# Fitting a minibinder to an acidic, partly oily surface of a DUF2777 protein

How does a small helical protein grip a surface that is both oily and negatively charged? That was the problem posed by our target, a DUF2777 domain-containing protein from Bacillaceae. Its strands displayed isoleucine, leucine and phenylalanine beside acidic and amide side chains, which are costly to take out of water unless they find new partners.

The target sequence: MNLQKRKNIIYEQKRSFTCGTIENINEQWIFFEAEDDEAFLLEEISEDGIEILLSNEWVPGVLLESGQVVLHTKHLYELNNGDAVRVRKRLPQPYMELLEELSEDAFAKFTTLLNNSNISLYDCIYCHNTMQFMDNIKEPSGVNFLVYDNETFICSVQHHFARGKSVSDRFEYTLQTGKRYMFTNMERKKAE

The starting minibinder, 63 residues long: SQMTRAYRRLFGRARQRHTDPEDAPIFDEIFSLYQKLAGSDDKEEMKRYFDEGIALIKELMRR

Predicted starting complex, target first:
Amino acid sequence: MNLQKRKNIIYEQKRSFTCGTIENINEQWIFFEAEDDEAFLLEEISEDGIEILLSNEWVPGVLLESGQVVLHTKHLYELNNGDAVRVRKRLPQPYMELLEELSEDAFAKFTTLLNNSNISLYDCIYCHNTMQFMDNIKEPSGVNFLVYDNETFICSVQHHFARGKSVSDRFEYTLQTGKRYMFTNMERKKAE
Amino acid sequence: SQMTRAYRRLFGRARQRHTDPEDAPIFDEIFSLYQKLAGSDDKEEMKRYFDEGIALIKELMRR
């Protein structure tokens, strides 16, 4: 199904996990992010599961209220101080809605052009999705704005969309290097 | 201490995420508890301040 393929592409993007270590401090599991000074209560970031590094493999599991983890193998694991843990980054709802609203072809082309420049869908640091303000418009059109930072350079994207008898998406990429790219995807809606 | 460092990091993250002016009183309380935690030499007192602060941080995250 188109949505399942899209989910797989998103899940396989580079830099999709926040990595760190955990410590039990006064009976609270605290997650310390590896790449900055950020810390989280583990219970607040683990709703969609966690992965624990065990025997050099990342093992998925679900954190229970008891502080135990049910591994995907159905075994219970007791967390240890210093355990390496990773948690999948959450993409903001407006950004996810934009990605999910695109046609399969538009999504694939958009993502491929980003990935060709070593930009992941998880490198998005800003998204202004104007479609959210158009619920009462019969054939909405407008411009969305996105910014990506892959730790090497910044890429801005203007996304011109129209949603009427034809579905149109035009993406204008501007890289920090000064290079610019553009493509347009247009599809007719099937009669149903 | 480890408690003090963890508290500071959790508080900093919570502050970045919550900019509603109506939350200022709860942030003031969380910060007051941080000062008490950082200034304490008594382990049981430190645990109490830490627990109180974490409870407020959790309350803030539910808003």

Every structure and outcome here was computed, and none came from an assay.

In the starting model, the binder's first helix lay across the target's hydrophobic residues, while its third ran from the target's Asn26 past Leu41 to Glu43 and Glu44. Each round made one or more changes to the incumbent, the best binder design so far.

## Round 1

We began with Arg13Asn/Phe50Lys/Lys58Ala, and predicted affinity decreased sharply. The variant could not be placed reliably on the target. In the incumbent, Arg13 and Lys58 formed salt bridges to the target's Glu38 and Glu43, while Phe50 covered the target's Ile25 and Asn26. Charge pairing and nonpolar contact were disturbed together, so no single change could be blamed.

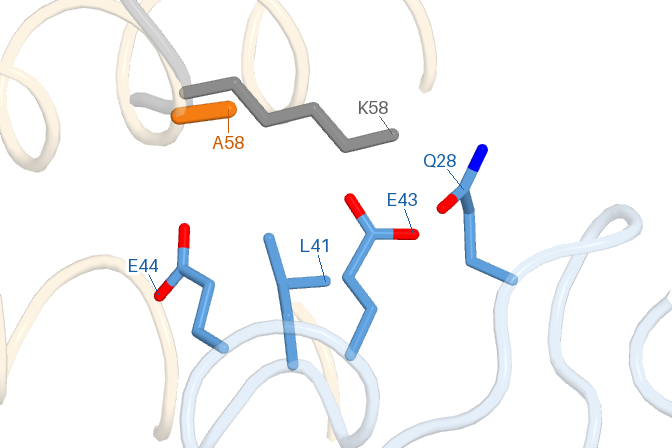
Lys58Ala overlaid on the incumbent's pose near target Gln28, Leu41, Glu43 and Glu44, with the old side chain gray, the new one orange and target residues blue. These views use one predicted model apiece and draw its polar contacts as dashes; only those that persist from model to model count as bonds in the text.

## Round 2

Met3Phe/Lys58Glu underperformed badly in silico, leaving no trustworthy binding geometry. The binder's Met3 had rested against the target's Ile25 and Asn26, where a rigid ring may have fitted poorly. Reversing the charge at position 58 could also have turned attraction to the target's Glu43 into repulsion.

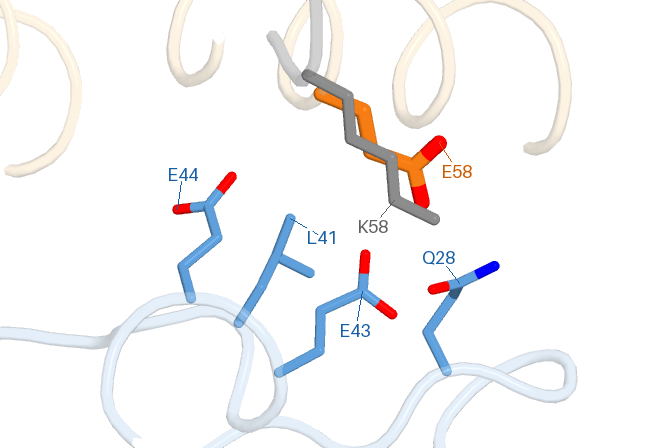
Lys58Glu superimposed on the incumbent's pose, beside target Leu41 and Glu43.

## Round 3

Asp51Asn was predicted to be harmless, but did not displace the incumbent. Both the acid and the amide hydrogen-bonded to the target's Asn26, suggesting that this contact did not need a negative charge.

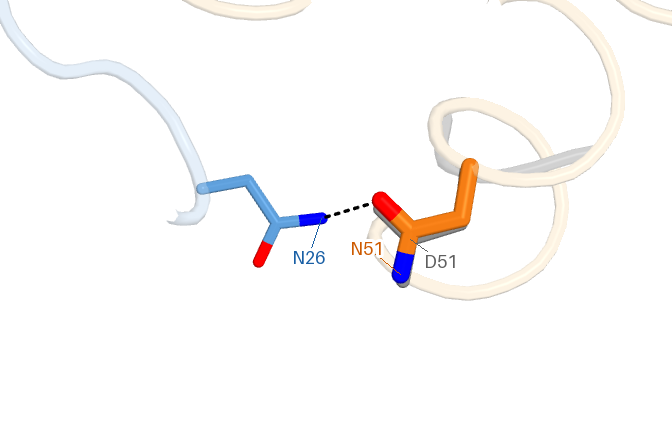
Asp51Asn next to target Asn26.

## Round 4

With Gln2His/Asp51Glu, predicted affinity was about the same, and the incumbent stayed. The binder's His2 kept the contact with target Ile25 and added packing and a hydrogen bond to target Glu23, while binder Arg9 gained a hydrogen bond to the backbone of target Asp37. The longer Glu51, however, only grazed the target's Asn26. Gains and losses may have cancelled, or each may have mattered little.

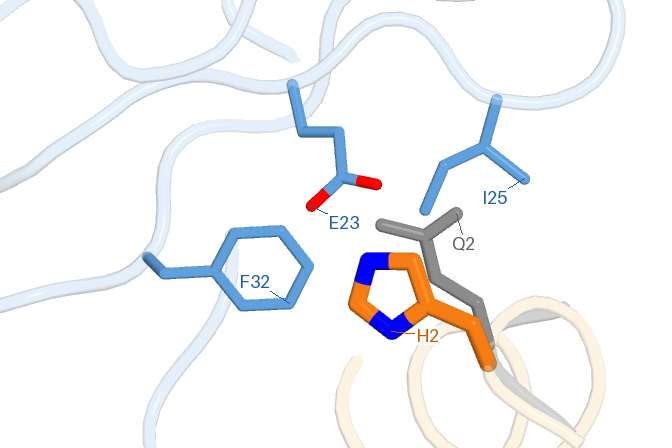
Gln2His with target Glu23, Ile25 and Phe32.

## Round 5

Arg13His/Lys47Ala left the modelled interaction about as strong as before and was not adopted. Histidine still leaned on the target's Phe40 but lost the salt bridge to its Glu38. Alanine gave up packing against the target's Asn26 yet kept the hydrogen bond, which came from the binder's backbone. Apparently neither lost contact was essential.

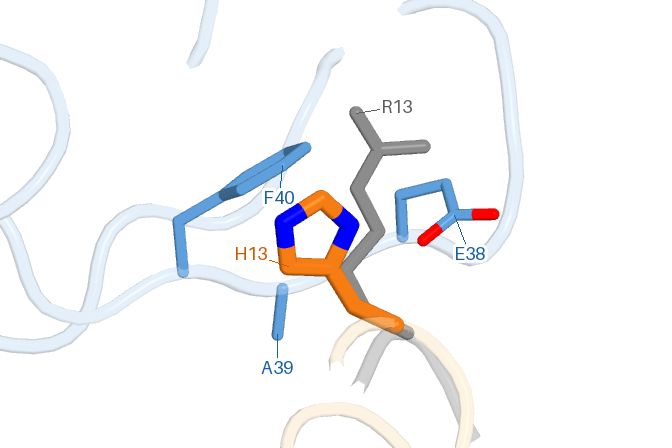
Arg13His beside target Glu38, Ala39 and Phe40.

## Round 6

Next came Arg9Tyr/Leu10Ile/Arg13Ile, for which predicted affinity was far lower. No dependable complex emerged. The arginines had paired with the target's Asp37 and Glu38, and the binder's Leu10 had nestled among the target's Ile30, Ala39, Phe40 and Leu41. Isoleucine branches closer to the backbone and might have spoiled that fit, although the lost charges were another plausible cause.

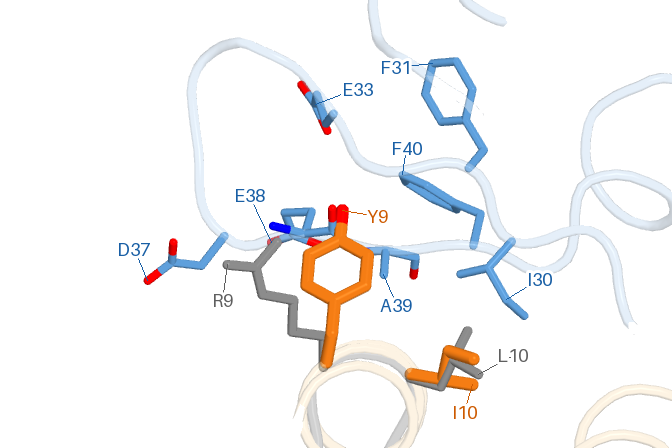
Arg9Tyr/Leu10Ile overlaid on the incumbent's pose, with target residues including Ile30, Asp37, Ala39 and Phe40.

## Round 7

Gln2Arg/Arg13Leu/Lys58Arg was predicted to be very harmful. The binder's placement became uncertain, so we had only the old contacts to go on: Gln2 with target Ile25, Arg13 with target Glu38 and Phe40, and Lys58 with target Leu41 and Glu43. Keeping a positive charge at position 58 was not enough to protect this combination.

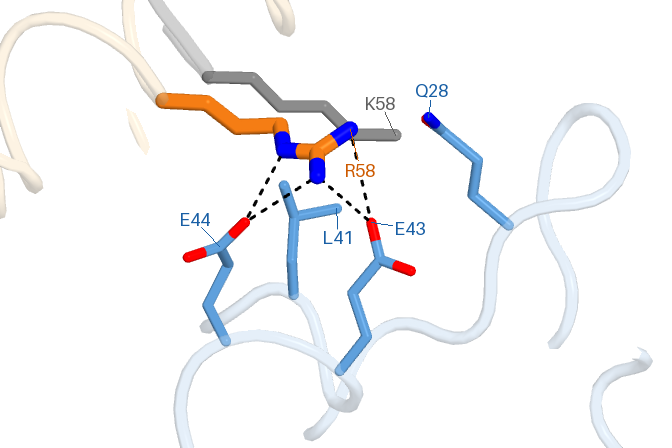
Lys58Arg among target Gln28, Leu41, Glu43 and Glu44.

## Round 8

Under Arg13Met/Ile54Met, the modelled interaction got much weaker, again without a well-defined arrangement. One methionine removed the charge facing the target's Glu38, and the other replaced a compact, branched side chain on the target's Leu41. Since round 5 had tolerated losing that salt bridge, suspicion fell partly on position 54, but neither change was tested alone.

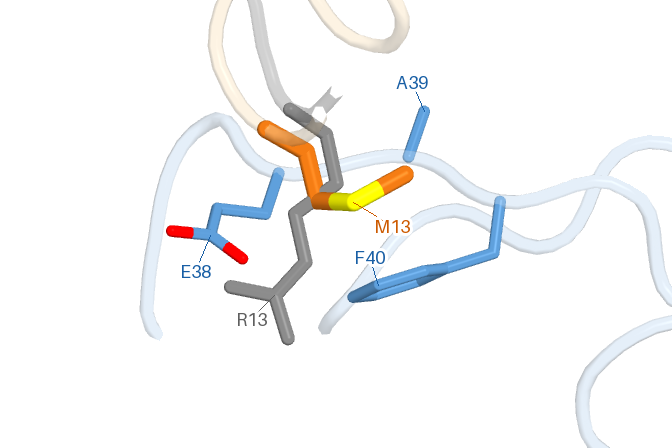
Arg13Met near target Glu38, Ala39 and Phe40.

## Round 9

Lys58Thr came on its own, and predicted affinity decreased steeply. Here a single change was enough to leave the binder without a convincing position. Lysine had laid its hydrocarbon stem on the target's Leu41 and offered its charged tip to the target's Glu43. Threonine, short, neutral and less comfortable in a helix, probably could do neither job. Losing this lysine may therefore have contributed in rounds 1, 2 and 7.

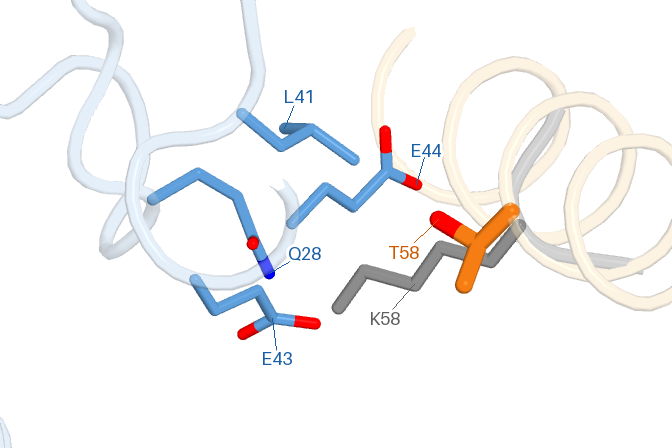
Lys58Thr placed on the incumbent's pose, near target Leu41 and Glu43.

## Round 10

Arg9Lys outperformed the starting design in silico and became the incumbent. Lysine retained the salt bridge to the target's Asp37 and the contact with its Ala39, but no longer lay against its Phe32. Elsewhere, the binder's Lys58 gained packing on target Glu43. A small adjustment in seating was possible, though the contacts did not clearly explain the gain.

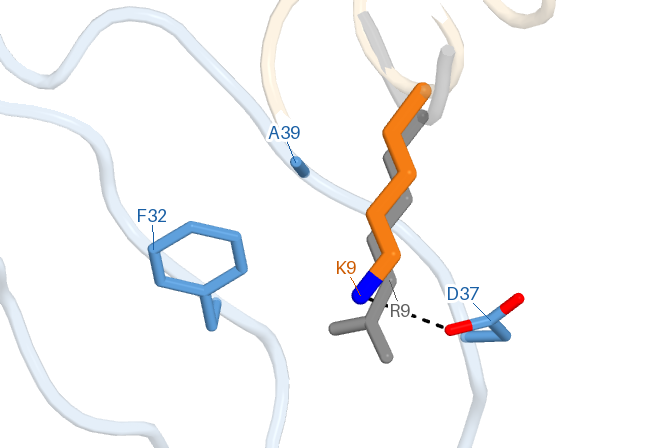
Arg9Lys with target Phe32, Asp37 and Ala39.

## Round 11

Against this incumbent, Arg13Lys/Lys47Tyr/Ile57Val had much lower predicted affinity. The binder's Arg13 had been resting on target Phe40 and its Lys47 on target Asn26, while its Ile57 just brushed target Leu41. Without a credible model of the new complex, the cause remained unresolved.

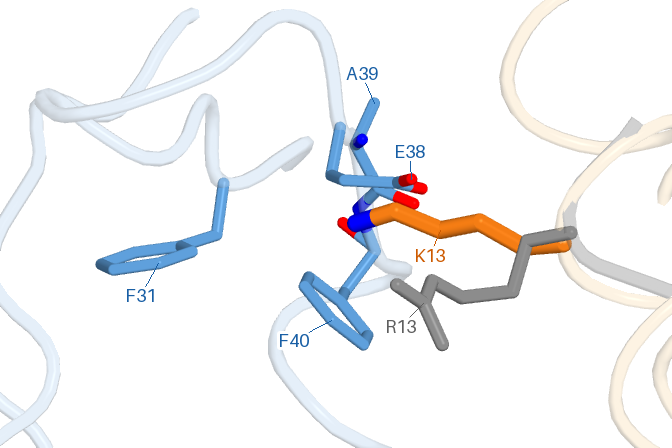
Arg13Lys overlaid on the incumbent's pose, with target Phe31, Glu38, Ala39 and Phe40.

## Round 12

Lys9Ala made the modelled interaction weaker and was dropped. Alanine still touched the target's Ala39 but could not pair with its Asp37. The binder's Gln2 and Ala6 picked up contacts with target Glu23 and Phe32, while its Met3 and Lys58 lost packing on target Asn26 and Glu43. Removing a partner for the aspartate, with little bulk in return, was a likely cost.

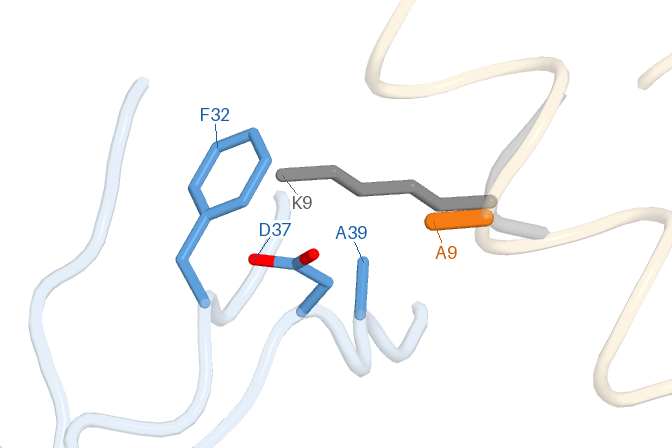
Lys9Ala facing target Phe32, Asp37 and Ala39.

## Round 13

With Lys9Leu/Gln16Arg, predicted affinity increased, and both changes were carried forward. Leucine spread over the target's Phe32, Asp37, Glu38 and Ala39. The binder's Arg16 formed a salt bridge to target Glu38, which glutamine had scarcely reached.

Meanwhile, binder Arg5 took over the pairing with target Asp37 and, along with binder Ala6, settled against target Phe32. The same Met3 and Lys58 packing contacts were lost as in round 12. The first helix seemed to have divided the labor, with leucine covering surface and arginines meeting the acids, but neither change could be credited alone.

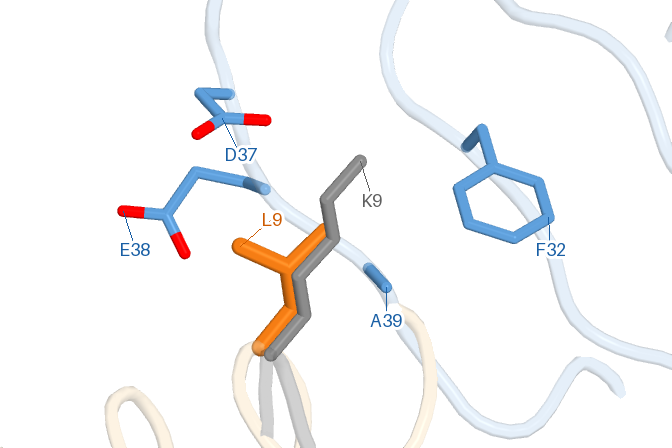
Lys9Leu against target Phe32, Asp37, Glu38 and Ala39.

## Round 14

Met61Gln matched the incumbent in silico and was not kept. Glutamine preserved the contact with the target's Glu44 and added a hydrogen bond to it. Such a bond competes with water, which may explain why it brought no clear benefit.

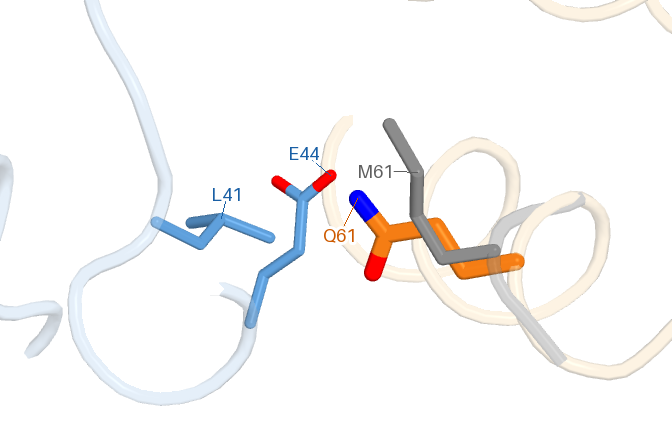
Met61Gln beside target Leu41 and Glu44.

## Round 15

Phe11Tyr/Phe27Val/Lys47Asp was predicted to be helpful, giving a new incumbent. Binder positions 11 and 27 made no persistent target contact before or after. Asp47, like the lysine, touched the target's Asn26 and bonded to it through the backbone, and binder Met3 regained contact with that asparagine. These small differences hardly explained the result; an effect on how the helices sat together was one possibility.

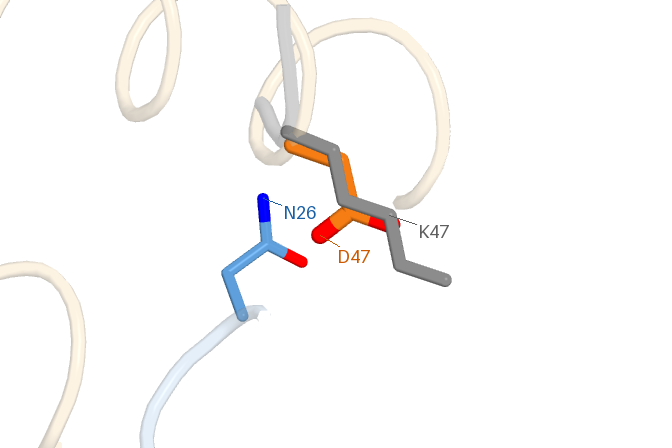
Lys47Asp alongside target Asn26.

## Round 16

After Gln2Ile/Thr4Ile, predicted affinity was essentially unchanged, so the incumbent remained. The binder's Ile2 kept glutamine's contacts with target Glu23 and Ile25 and also reached target Phe32, whereas its Ile4 found no lasting partner on the target. Binder Met3 lost touch with target Asn26, perhaps offsetting the extra nonpolar contact.

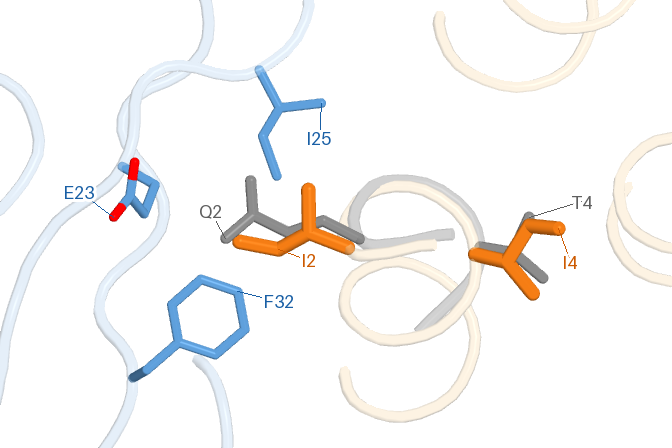
Gln2Ile/Thr4Ile with target Glu23, Ile25 and Phe32.

## Round 17

Gln2Ile alone was predicted to be harmless, with no advantage to carry forward. The same exchange appeared: Ile2 reached the target's Phe32, and binder Met3 left the target's Asn26. This tied the exchange to position 2 and suggested that the change at position 4 had contributed little.

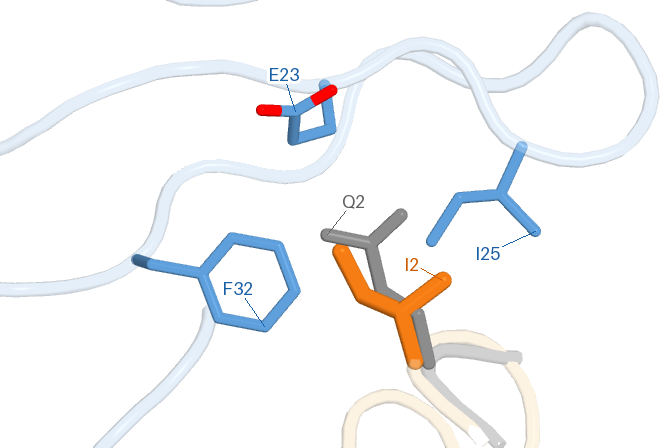
Gln2Ile near target Glu23, Ile25 and Phe32.

## Round 18

For Gln2Ile/Met61Gln, the strength of the modelled interaction held roughly steady, and the incumbent stood. Isoleucine again met the target's Phe32, and glutamine again hydrogen-bonded to the target's Glu44. Two individually neutral changes stayed neutral together, despite their added contacts.

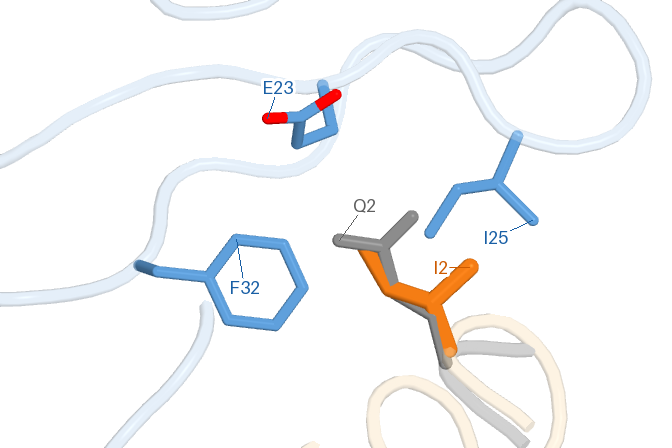
Gln2Ile in the double variant, beside target Glu23, Ile25 and Phe32.

## The resulting design and its lessons

The best design was the incumbent from round 15, whose predicted affinity was far higher than that of the start. It carried Arg9Leu/Phe11Tyr/Gln16Arg/Phe27Val/Lys47Asp, and its interface was modelled with confidence.

Its sequence: SQMTRAYRLLYGRARRRHTDPEDAPIVDEIFSLYQKLAGSDDKEEMDRYFDEGIALIKELMRR

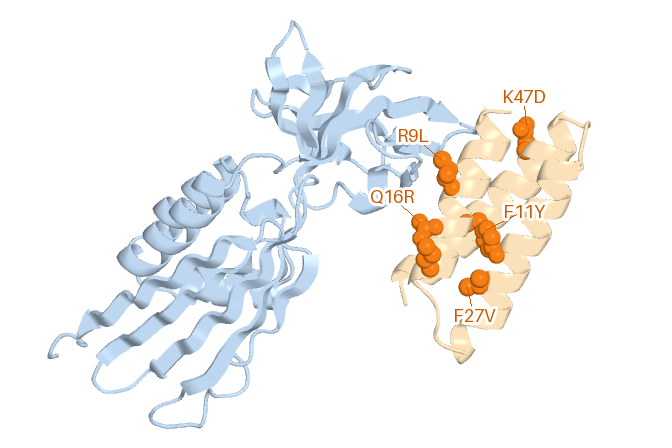
The whole final complex, with the target pale blue, the binder pale orange and side chains that differ from the start as orange spheres.

So what did this target want? On the binder's first helix, the predictions favored a nonpolar center bordered by positive charge. Met3 and Ala6 covered target Ile25 and Phe32, while Leu9 and Leu10 spanned the target from Asp37 to Leu41. Around them, binder Arg5 and Arg8 paired with target Asp37, Arg16 with target Glu38, and Arg13 and Arg17 with target Glu44.

On the third helix, the predictions most clearly favored lysine at position 58, which lay on the target's Leu41, paired with its Glu43 and hydrogen-bonded to its Gln28. The binder's Phe50 and Ile54 supplied hydrophobic packing, although their importance was never isolated. The target's Asn26 was met by the binder's backbone at position 47 and by either aspartate or asparagine at 51. Binder positions 2 and 61 accepted both polar and nonpolar side chains without clear gain.

The predictions argued against shortening binder Lys58 or trimming position 9 to alanine and, more tentatively, against combinations that disturbed Leu10, Phe50 or Ile54. They favored keeping the target's oily strands covered, with long, positively charged side chains reaching the acids around them.